Designing an antibody Fv against a RelE/ParE family toxin

The target is a type II toxin-antitoxin system RelE/ParE family toxin from Pseudonocardiaceae.

Target sequence (residues written without a prefix): MLAREWDYYTAPGGGSPVAKELQKVKLSEWEVGRLDALLDLVADGMARPNIDFKYLRDGVSEVLIDGRDRTFRLFYADLGGGPLLLALHFISKKRQVDKRALDLAVKRLREWTKRHS

Starting Fv (heavy chain H: and light chain L:, each numbered sequentially): VH: EVQLQESGPSLVKPSQTLSLTCSVTGDSVRNNRRSWIRKFPGNKLEYMGYINPFGYILYHPSLKSRISITRDTSKNQYYLQLNSVTTEDTATYYCASGLGDVWGAGTTVTVSS VL: DIVLTQSPATLSVTPGDSVSLSCRASQSVDIFLHWYQQKSHESPRLLIKYASSSMSGIPSRFSGSGSGTDFTLSINSVETEDFGMYFCQQSFDSPWTFGGGTKLEIK

The two are predicted to dock like this:
Amino acid sequence: MLAREWDYYTAPGGGSPVAKELQKVKLSEWEVGRLDALLDLVADGMARPNIDFKYLRDGVSEVLIDGRDRTFRLFYADLGGGPLLLALHFISKKRQVDKRALDLAVKRLREWTKRHS
Amino acid sequence: EVQLQESGPSLVKPSQTLSLTCSVTGDSVRNNRRSWIRKFPGNKLEYMGYINPFGYILYHPSLKSRISITRDTSKNQYYLQLNSVTTEDTATYYCASGLGDVWGAGTTVTVSS
Amino acid sequence: DIVLTQSPATLSVTPGDSVSLSCRASQSVDIFLHWYQQKSHESPRLLIKYASSSMSGIPSRFSGSGSGTDFTLSINSVETEDFGMYFCQQSFDSPWTFGGGTKLEIK
């Protein structure tokens, strides 16, 4: 397989919600390094199921980033038929919001797909 | 077809600032991790730092007080500034993208009186 | 900082020999260990990602193995174009670090 490339969900008005979510979290240098390493692993097709990522539903998967004191999730879609991996939503792990976060990622994927079909 | 090309001075005096430019062709500078790596005399490599697509910057801790990595999307370039250089900063400087999938040709910088 | 120790420092061989280059990490780097080749007056070239994944266009005589702390780059039937420096690099923990290198030279 050729290497995949990351792109990031943009809202219909052109904003970059994923970038804002990442900035708000204020990742440590260690967490940034781990995020980048895992993003590279997924893009290179070397990510291991149930270790580096999990498929969830409706075309959405997650990368789980273990940040020593906290855990983060990047929701994404592998848009088959091309090189594109689409980052959809980034959150810190919280007990009660995981289903809402997944619903938002699915909504973003559907909105994006309609605009790029 | 992505290409990287370093430019800047080959000689810098101690205590000055080393400034290097990496020109990117075949891709937008925003689309991938853009790194600076240097090779010292004696074949030791050091990963100096990078800027990722989101704008996060990571520096080697030993350089953190005097290094700056920035990018300019309108010129499709990214930059290294290294303040207060000493002779120990004499090295070949490379720009690189991704996990080192693409490298520039390198530019040798000598720090000397 | 994760220290990567490469051995041997120099490996002298005749073309056609098969060789193994070692990289040992001071703590686990999982599979986040990569191998580079650098010939004289050239930029580094990425050979292997993630311990064992060969880059496109790399001759099949190059292979990587290992995980955790112990890694090996193998070259089956060394060719004259293979002489130069070989470096390992980890991307598991910040700062990302390189090994000291192994020089592969003609006997």
């Amino acid at each position: 397989m050729l290497a995949r490339e990351w792109d990031y969900y943009t809202a219909p008005g052109g904003g970059s919600p994923v970038a804002k979510e990442l900035q708000k979290v204020k990742l440590s240098e260690w967490e940034v390094g781990r995020l980048d390493a895992l993003l590279d692993l997924v893009a290179d097709g070397m990510a291991r199921p149930n270790i580096d990522f999990k498929y969830l539903r409706d075309g959405v998967s997650e990368v789980l980033i273990d940040g020593r004191d906290r855990t983060f999730r990047l929701f994404y879609a592998d848009l088959g038929g091309g090189p594109l991996l689409l980052a959809l939503h980034f959150i810190s792990k919280k007990r009660q919001v995981d289903k809402r976060a997944l619903d938002l990622a699915v909504k973003r994927l559907r909105e994006w797909t309609k605009r790029h079909s | 077809e992505v290409q990287l090309q370093e430019s800047g001075p080959s000689l810098v005096k101690p205590s000055q600032t080393l400034s290097l430019t990496c020109s990117v062709t075949g891709d937008s500078v925003r689309n991938n991790r853009r790194s600076w790596i240097r090779k010292f005399p004696g074949n030791k490599l050091e990963y100096m730092g990078y800027i990722n697509p989101f704008g996060y910057i990571l520096y080697h801790p030993s350089l953190k007080s005097r290094i700056s990595i920035t990018r300019d999307t309108s010129k499709n370039q990214y930059y290294l500034q290294l303040n207060s250089v000493t002779t120990e900063d004499t090295a070949t400087y490379y720009c690189a993208s991704g996990l080192g999938d693409v490298w520039g040709a390198g530019t040798t910088v000598t720090v000397s009186s | 900082d994760i220290v990567l120790t490469q051995s041997p420092a120099t490996l002298s061989v005749t073309p056609g020999d098969s060789v193994s280059l070692s990289c040992r990490a001071s703590q686990s780097v999982d599979i986040f260990l990569h191998w580079y080749q650098q010939k004289s007056h050239e930029s580094p070239r990425l050979l292997i990602k993630y311990a064992s994944s060969s880059m496109s266009g790399i001759p099949s005589r190059f292979s990587g193995s290992g995980s955790g702390t112990d890694f090996t780059l193998s070259i089956n039937s060394v060719e004259t174009e293979d002489f130069g420096m070989y470096f390992c690099q980890q991307s598991f923990d910040s700062p990302w670090t390189f090994g000291g290198g192994t020089k592969l030279e003609i006997k």

Every structure and binding outcome here comes from computation, not from experiment.

Round 1. Adding H:L58→V to the binder should make binding tighter. In CDR-H2, the leucine rests against V32 on a target helix, and the shorter valine keeps that contact while also meeting E29. Nearby, the backbone of H:F54 gains a hydrogen bond to Q23, and H:Y56 gains one to the backbone of L27. The compact side chain may let the loop settle more closely. This design becomes the incumbent, the best so far.

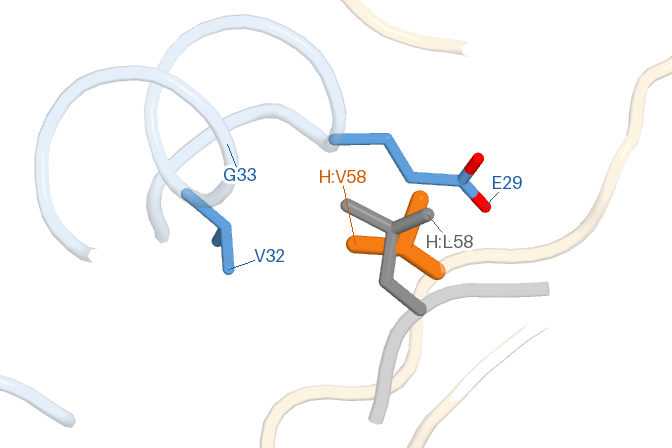
H:L58→V beside E29, V32 and G33, with the old side chain gray, the new one orange and target residues blue. The close-ups each come from a single predicted structure, whose polar contacts are dashed; the description keeps to bonds found in a majority of the models.

Round 2. Binding after H:Y56→V, L:F92→Q, L:D93→W and L:S94→Y is predicted to be on par with that of the incumbent. Valine at H:56 touches only V32, giving up the tyrosine's hydrogen bonds to the backbone of L22, K26 and L27. In CDR-L3, L:Q92 hydrogen-bonds to R34, and the new aromatic residues lie against W30, although the salt bridge from L:D93 to R68 disappears. Gains and losses may cancel, and the incumbent stays.

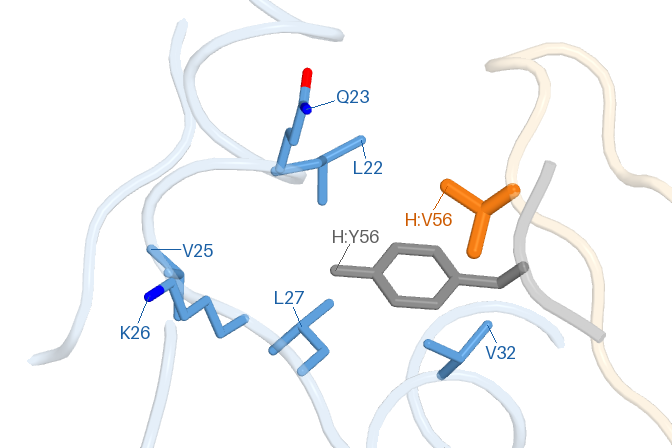
H:Y56→V with L22, Q23, K26, L27 and V32.

Round 3. Introduced into the incumbent, L:I31→V, L:F32→W, L:F92→Y and L:S94→A produce a predicted gain in binding. In CDR-L1, tryptophan keeps the phenylalanine's contacts with A37 and L41, reaches L38, and hydrogen-bonds to the backbone of A37, which phenylalanine's ring cannot do. L:Y92 holds R34 as before, while L:V31 and L:A94 only graze the target. The backbone of H:Y59 also gains a hydrogen bond to E29. No single change can be credited, and all four carry forward.

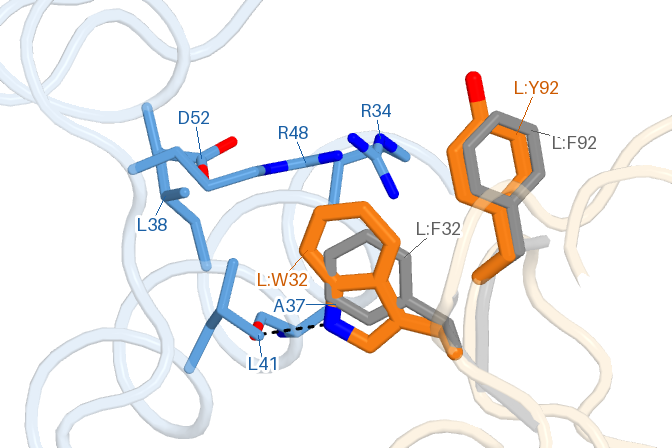
L:F32→W and L:F92→Y near R34, A37, L38 and L41.

Round 4. Consider H:V58→I, L:D30→N, L:Y50→L and L:Y92→S, which together are expected to worsen binding. Isoleucine keeps the valine's contacts, but neutral L:N30 loses the salt bridge to R48. In CDR-L2, leucine still covers L41, D44 and M46, yet has no hydroxyl for the tyrosine's hydrogen bonds to D44 and the D40 backbone. Small L:S92 lets go of R34. Any of these losses could contribute, and the incumbent stays.

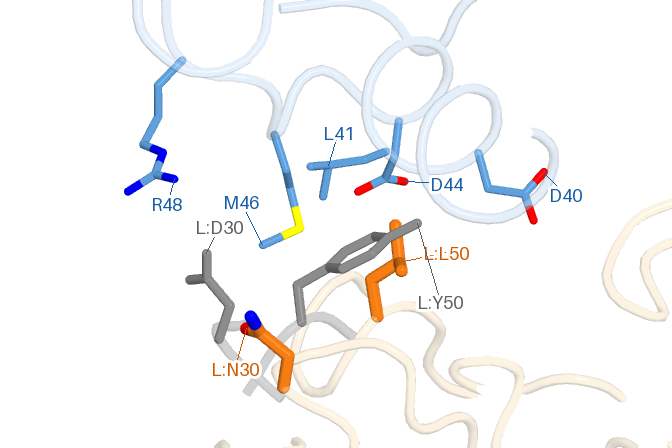
L:Y50→L and L:D30→N with D40, L41, D44, M46 and R48.

Round 5. In this model, H:I57→L appears to leave the binder no better or worse at binding the target. Either side chain only brushes E29, so this CDR-H2 position probably has little to gain from a different hydrophobic shape. The change is not kept.

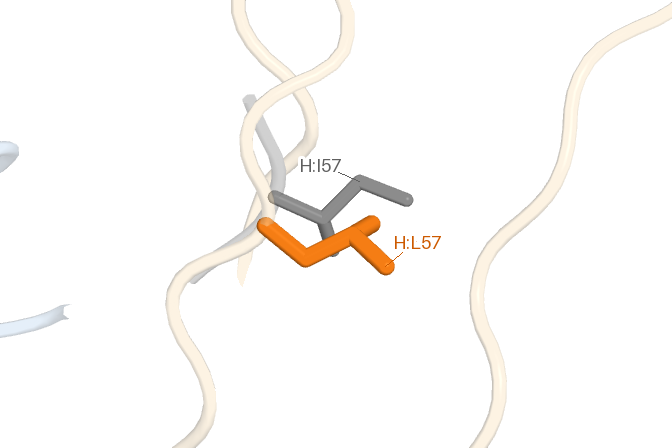
H:I57→L, with no target residue near enough to be drawn.

Round 6. Adding H:V58→H to the binder should make predicted binding much weaker. Histidine loses the valine's contact with V32 and scarcely reaches E29. The hydrogen bonds from H:Y56 to the L27 backbone and from the H:Y59 backbone to E29 go too. A larger, polar ring seems to fit poorly here and to unsettle its neighbors, so valine remains.

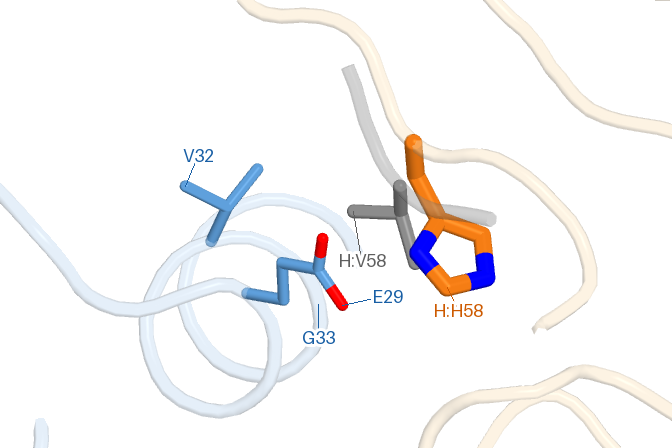
H:V58→H beside E29, V32 and G33.

Round 7. Binding after H:P53→I, H:Y56→L, H:I57→L and L:D93→T is predicted to be better than that of the incumbent. The proline has no lasting contact, whereas H:I53 lies against W6 and Y8 on a target strand, and H:F54 now reaches A87. H:L56 gives up the tyrosine's hydrogen bonds but stays on L22 and V32. H:L57 remains marginal, and L:T93 meets W30 as the aspartate does. A broader hydrophobic contact by CDR-H2 is a plausible explanation, and all four changes enter the incumbent.

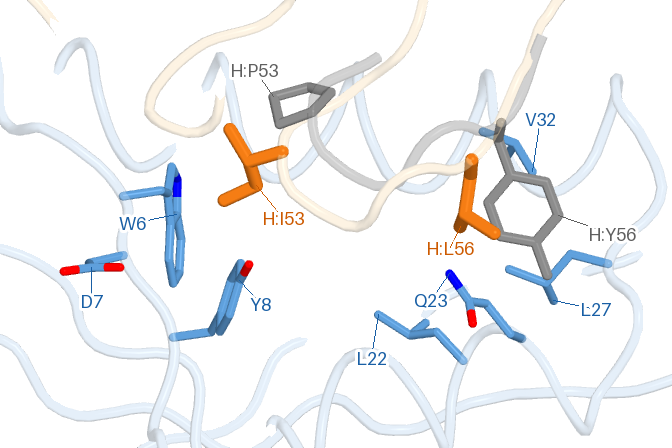
H:Y56→L and H:P53→I with W6, Y8, L22, L27 and V32.

Round 8. Introduced into the incumbent, the reversion H:L56→Y produces a predicted loss in binding. Tyrosine recovers contact with L27 and a hydrogen bond to the L22 backbone, but H:F54 loses A87. The larger ring may keep its neighbor from seating fully. This single change shows that leucine is favored in the present loop even though it makes fewer contacts, and it is retained.

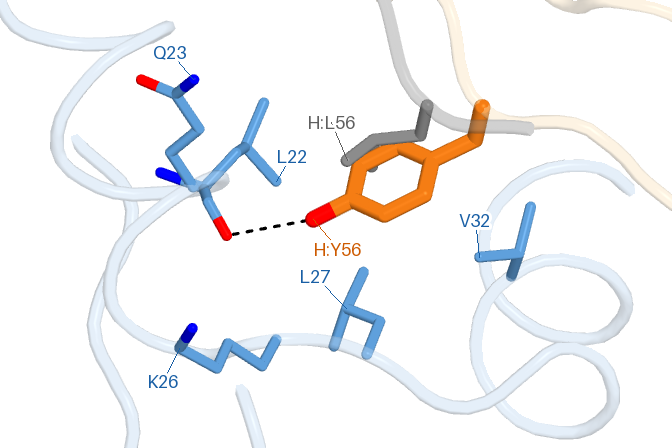
H:L56→Y among L22, Q23, K26, L27 and V32.

Round 9. Consider L:W32→F, which in the prediction tends to leave binding alone. Phenylalanine still covers A37 and L41 but cannot hydrogen-bond to the A37 backbone, and H:F54 picks up V18. That hydrogen bond therefore looks dispensable here, a caution against crediting tryptophan for round 3. The incumbent keeps L:W32.

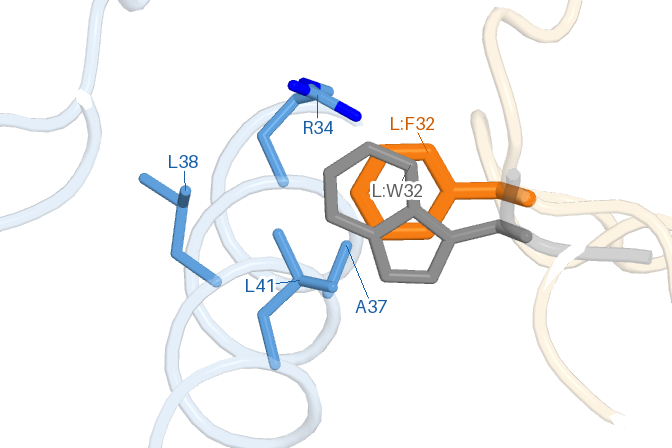
L:W32→F with R34, A37, L38 and L41.

Round 10. In this model, H:Y50→K, H:F54→R, H:V58→R and L:Y92→Q appear to leave the binder far worse at binding the target. The variant cannot be placed on the target with any confidence, so its contacts are unknown. In the incumbent, H:Y50 hydrogen-bonds to D36, H:F54 sits among Y8, L22, L39 and A87, H:V58 meets V32, and L:Y92 holds R34. Putting charges against the hydrophobic sites is a likely cost, though the changes cannot be separated. None is kept.

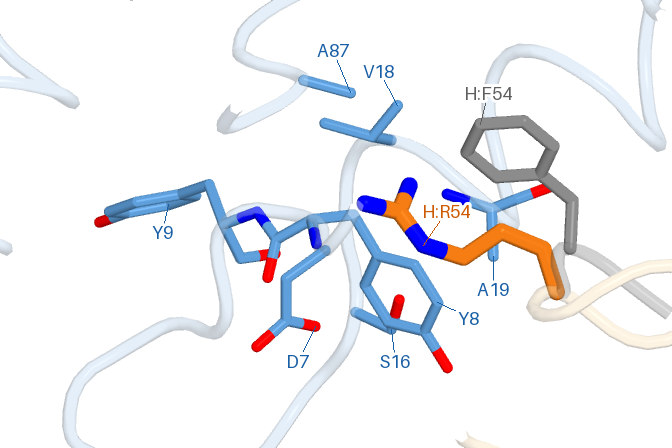
H:F54→R, laid onto the incumbent's pose, near Y8, V18, A19 and A87.

Round 11. Adding H:L99→I to the binder should make predicted binding no different. This CDR-H3 leucine lies at the fringe of D40 and D44, and isoleucine sits more firmly against D40. A hydrocarbon side chain has little to offer a carboxylate, which may be why the closer contact brings no benefit. Leucine stays.

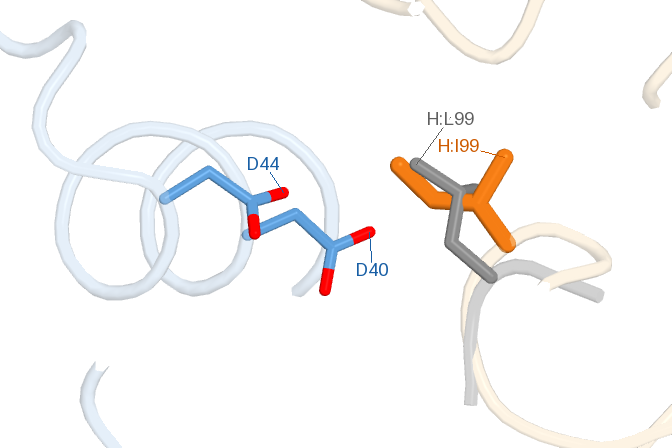
H:L99→I beside D40 and D44.

Round 12. Binding after H:Y50→V, H:L56→K, L:Y50→F and L:A94→L is predicted to be far worse than that of the incumbent. H:V50 no longer reaches D36, and H:K56 keeps V32 but loses L22. L:F50 still lies over L41 and D44, but without a hydroxyl it forms no hydrogen bond to D44 or the D40 backbone. L:L94 adds contact with V32 and G33, which evidently does not compensate. The lost tyrosine hydrogen bonds are plausible contributors, and the incumbent stands.

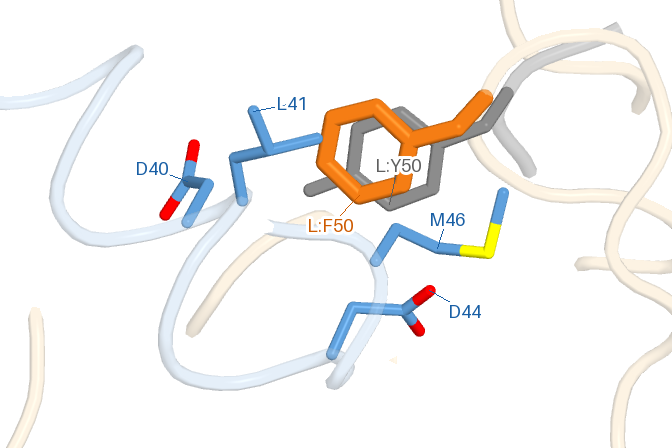
L:Y50→F with D40, L41, D44 and M46.

Round 13. Introduced into the incumbent, H:L57→E produces no net change in computed binding. Glutamate, like leucine, makes only glancing contact with E29. The two acidic groups presumably stay far enough apart to avoid much repulsion. The incumbent keeps leucine.

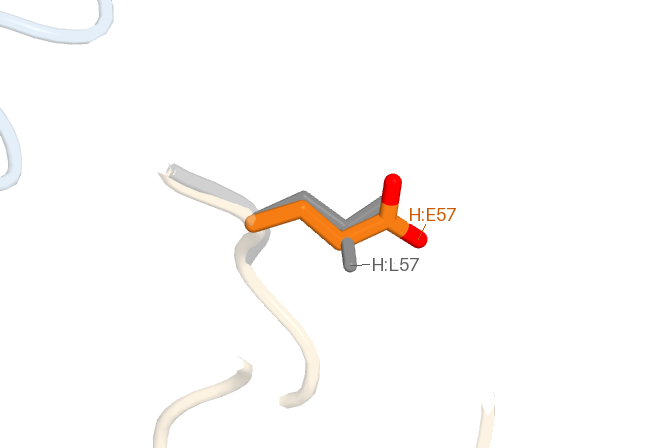
H:L57→E, with no target residue within drawing range.

Round 14. Consider H:N52→F, L:K49→R, L:Y50→K and L:Y92→G, which are expected to worsen binding sharply. H:F52 lies against L35, D36 and L39 but loses the asparagine's hydrogen bond to D36. L:R49, in the framework, and L:K50 both form salt bridges with D44, yet the tyrosine's cover of L41 and M46 is gone. L:G92 releases R34, and H:D27 comes close to the like-charged E5. Extra charge pairing seems a poor substitute for the lost fit, and the changes are dropped.

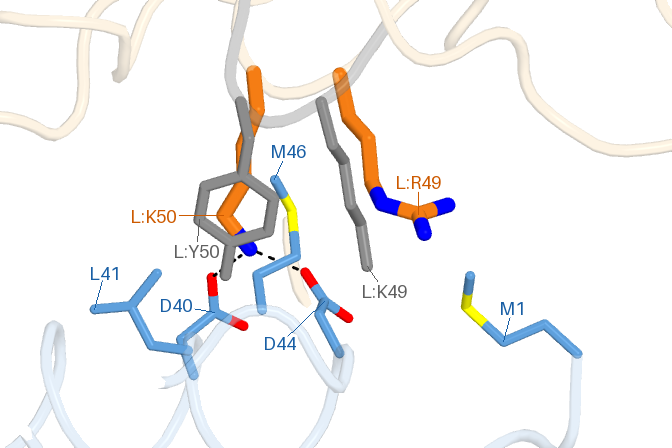
L:Y50→K and L:K49→R near D40, L41, D44 and M46.

Round 15. In this model, H:R30→M, H:R33→N, H:N52→Y and L:S91→W appear to leave the binder much worse at binding the target. In CDR-H1, H:N33 trades the arginine's salt bridge with D40 for a hydrogen bond to D36. H:Y52 keeps a hydrogen bond to D36 and adds V32 and L35, but H:I53 loses W6 and H:F54 loses L39 and A87. H:30 and L:91 contribute little contact before or after. The missing salt bridge and a displaced CDR-H2 may both matter, and the incumbent stays.

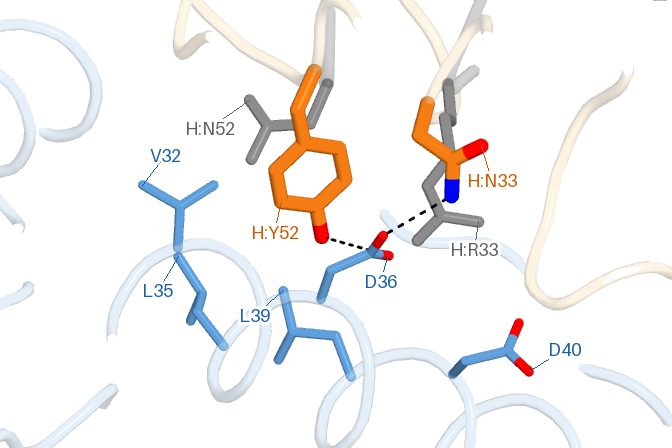
H:N52→Y and H:R33→N with V32, L35, D36, L39 and D40.

Round 16. Adding H:L57→T to the binder should leave predicted binding about the same. Threonine stays at the margin of E29, while neighboring H:V58 regains contact with that residue. With isoleucine, leucine, glutamate and threonine all comparable, this position appears to tolerate varied chemistry. Leucine is retained.

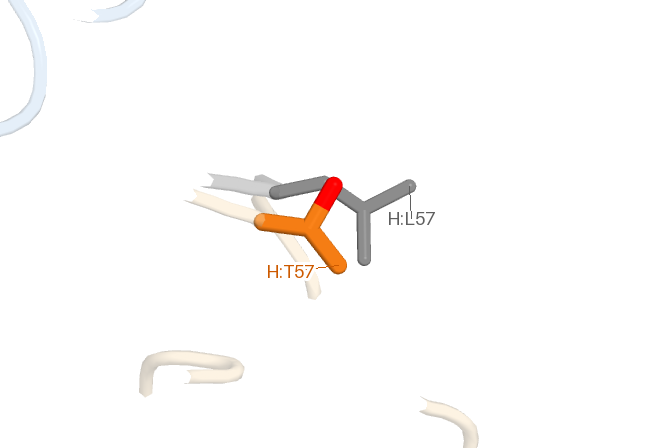
H:L57→T, with no target residue close enough to show.

Round 17. Binding after H:Y50→L, H:N52→R, L:K49→A and L:Y92→F is predicted to fall far below that of the incumbent. H:R52 forms salt bridges with D36 and D40, but H:L50 loses the tyrosine's hydrogen bond to D36, and L:A49 loses the salt bridge to D44. L:F92 holds R34 just as tyrosine does, making it the least likely cause. As in round 14, H:D27 approaches E5, and new salt bridges do not rescue the design. The incumbent stands.

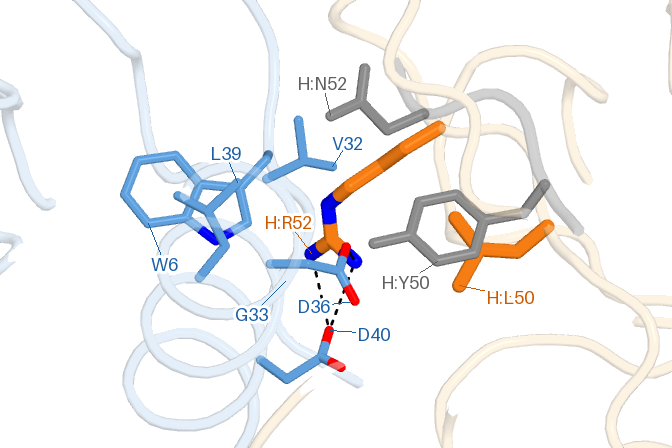
H:N52→R and H:Y50→L near V32, G33, D36, L39 and D40.

The best design overall is the one from round 7, which is predicted to bind far better than the starting Fv and has a confidently modelled interface. It carries H:P53→I, H:Y56→L, H:I57→L, H:L58→V, L:I31→V, L:F32→W, L:F92→Y, L:D93→T and L:S94→A.

Final sequence: VH: EVQLQESGPSLVKPSQTLSLTCSVTGDSVRNNRRSWIRKFPGNKLEYMGYINIFGLLVYHPSLKSRISITRDTSKNQYYLQLNSVTTEDTATYYCASGLGDVWGAGTTVTVSS VL: DIVLTQSPATLSVTPGDSVSLSCRASQSVDVWLHWYQQKSHESPRLLIKYASSSMSGIPSRFSGSGSGTDFTLSINSVETEDFGMYFCQQSYTAPWTFGGGTKLEIK

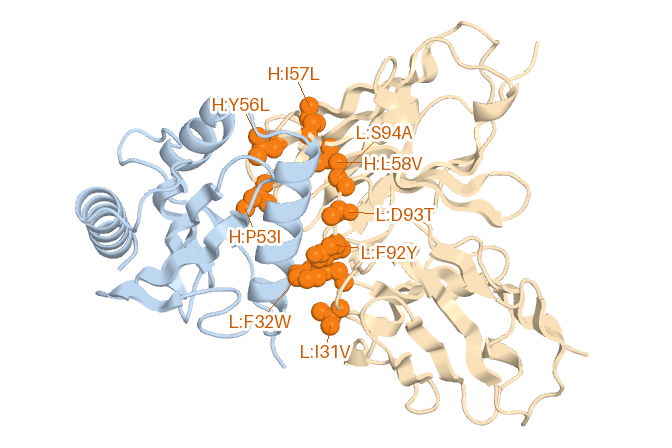
The final complex, with the target pale blue, the binder pale orange and side chains that differ from the start as orange spheres.

Against this target, the predictions favor a hydrophobic CDR-H2 spread across W6, Y8, L22, V32, L39 and A87. Isoleucine at H:53 and phenylalanine at H:54 cover much of this surface. Single changes support leucine over tyrosine at H:56, and compact valine over leucine or histidine at H:58.

Along the helix bearing D36, D40 and D44, the predictions favor well-placed polar partners: H:Y50 and H:N52 for D36, H:R33 for D40, and L:K49 and L:Y50 for D44, with that tyrosine also covering L41 and M46. Every variant that replaces one of these has weaker predicted binding, though always alongside other changes, so their separate contributions are uncertain. An aromatic ring at L:32, either tryptophan or phenylalanine, suits A37 and L41, and another at L:92 suits R34. L:T93 on W30 and the framework salt bridge from H:K64 to E29 complete the interface, while H:57 tolerates varied side chains and H:99 accepts leucine or isoleucine.

The predictions argue against charged or bulky polar residues on the hydrophobic face of CDR-H2, large residues at H:52, very small ones at L:92, and trading the tyrosine hydrogen bonds for extra salt bridges nearby.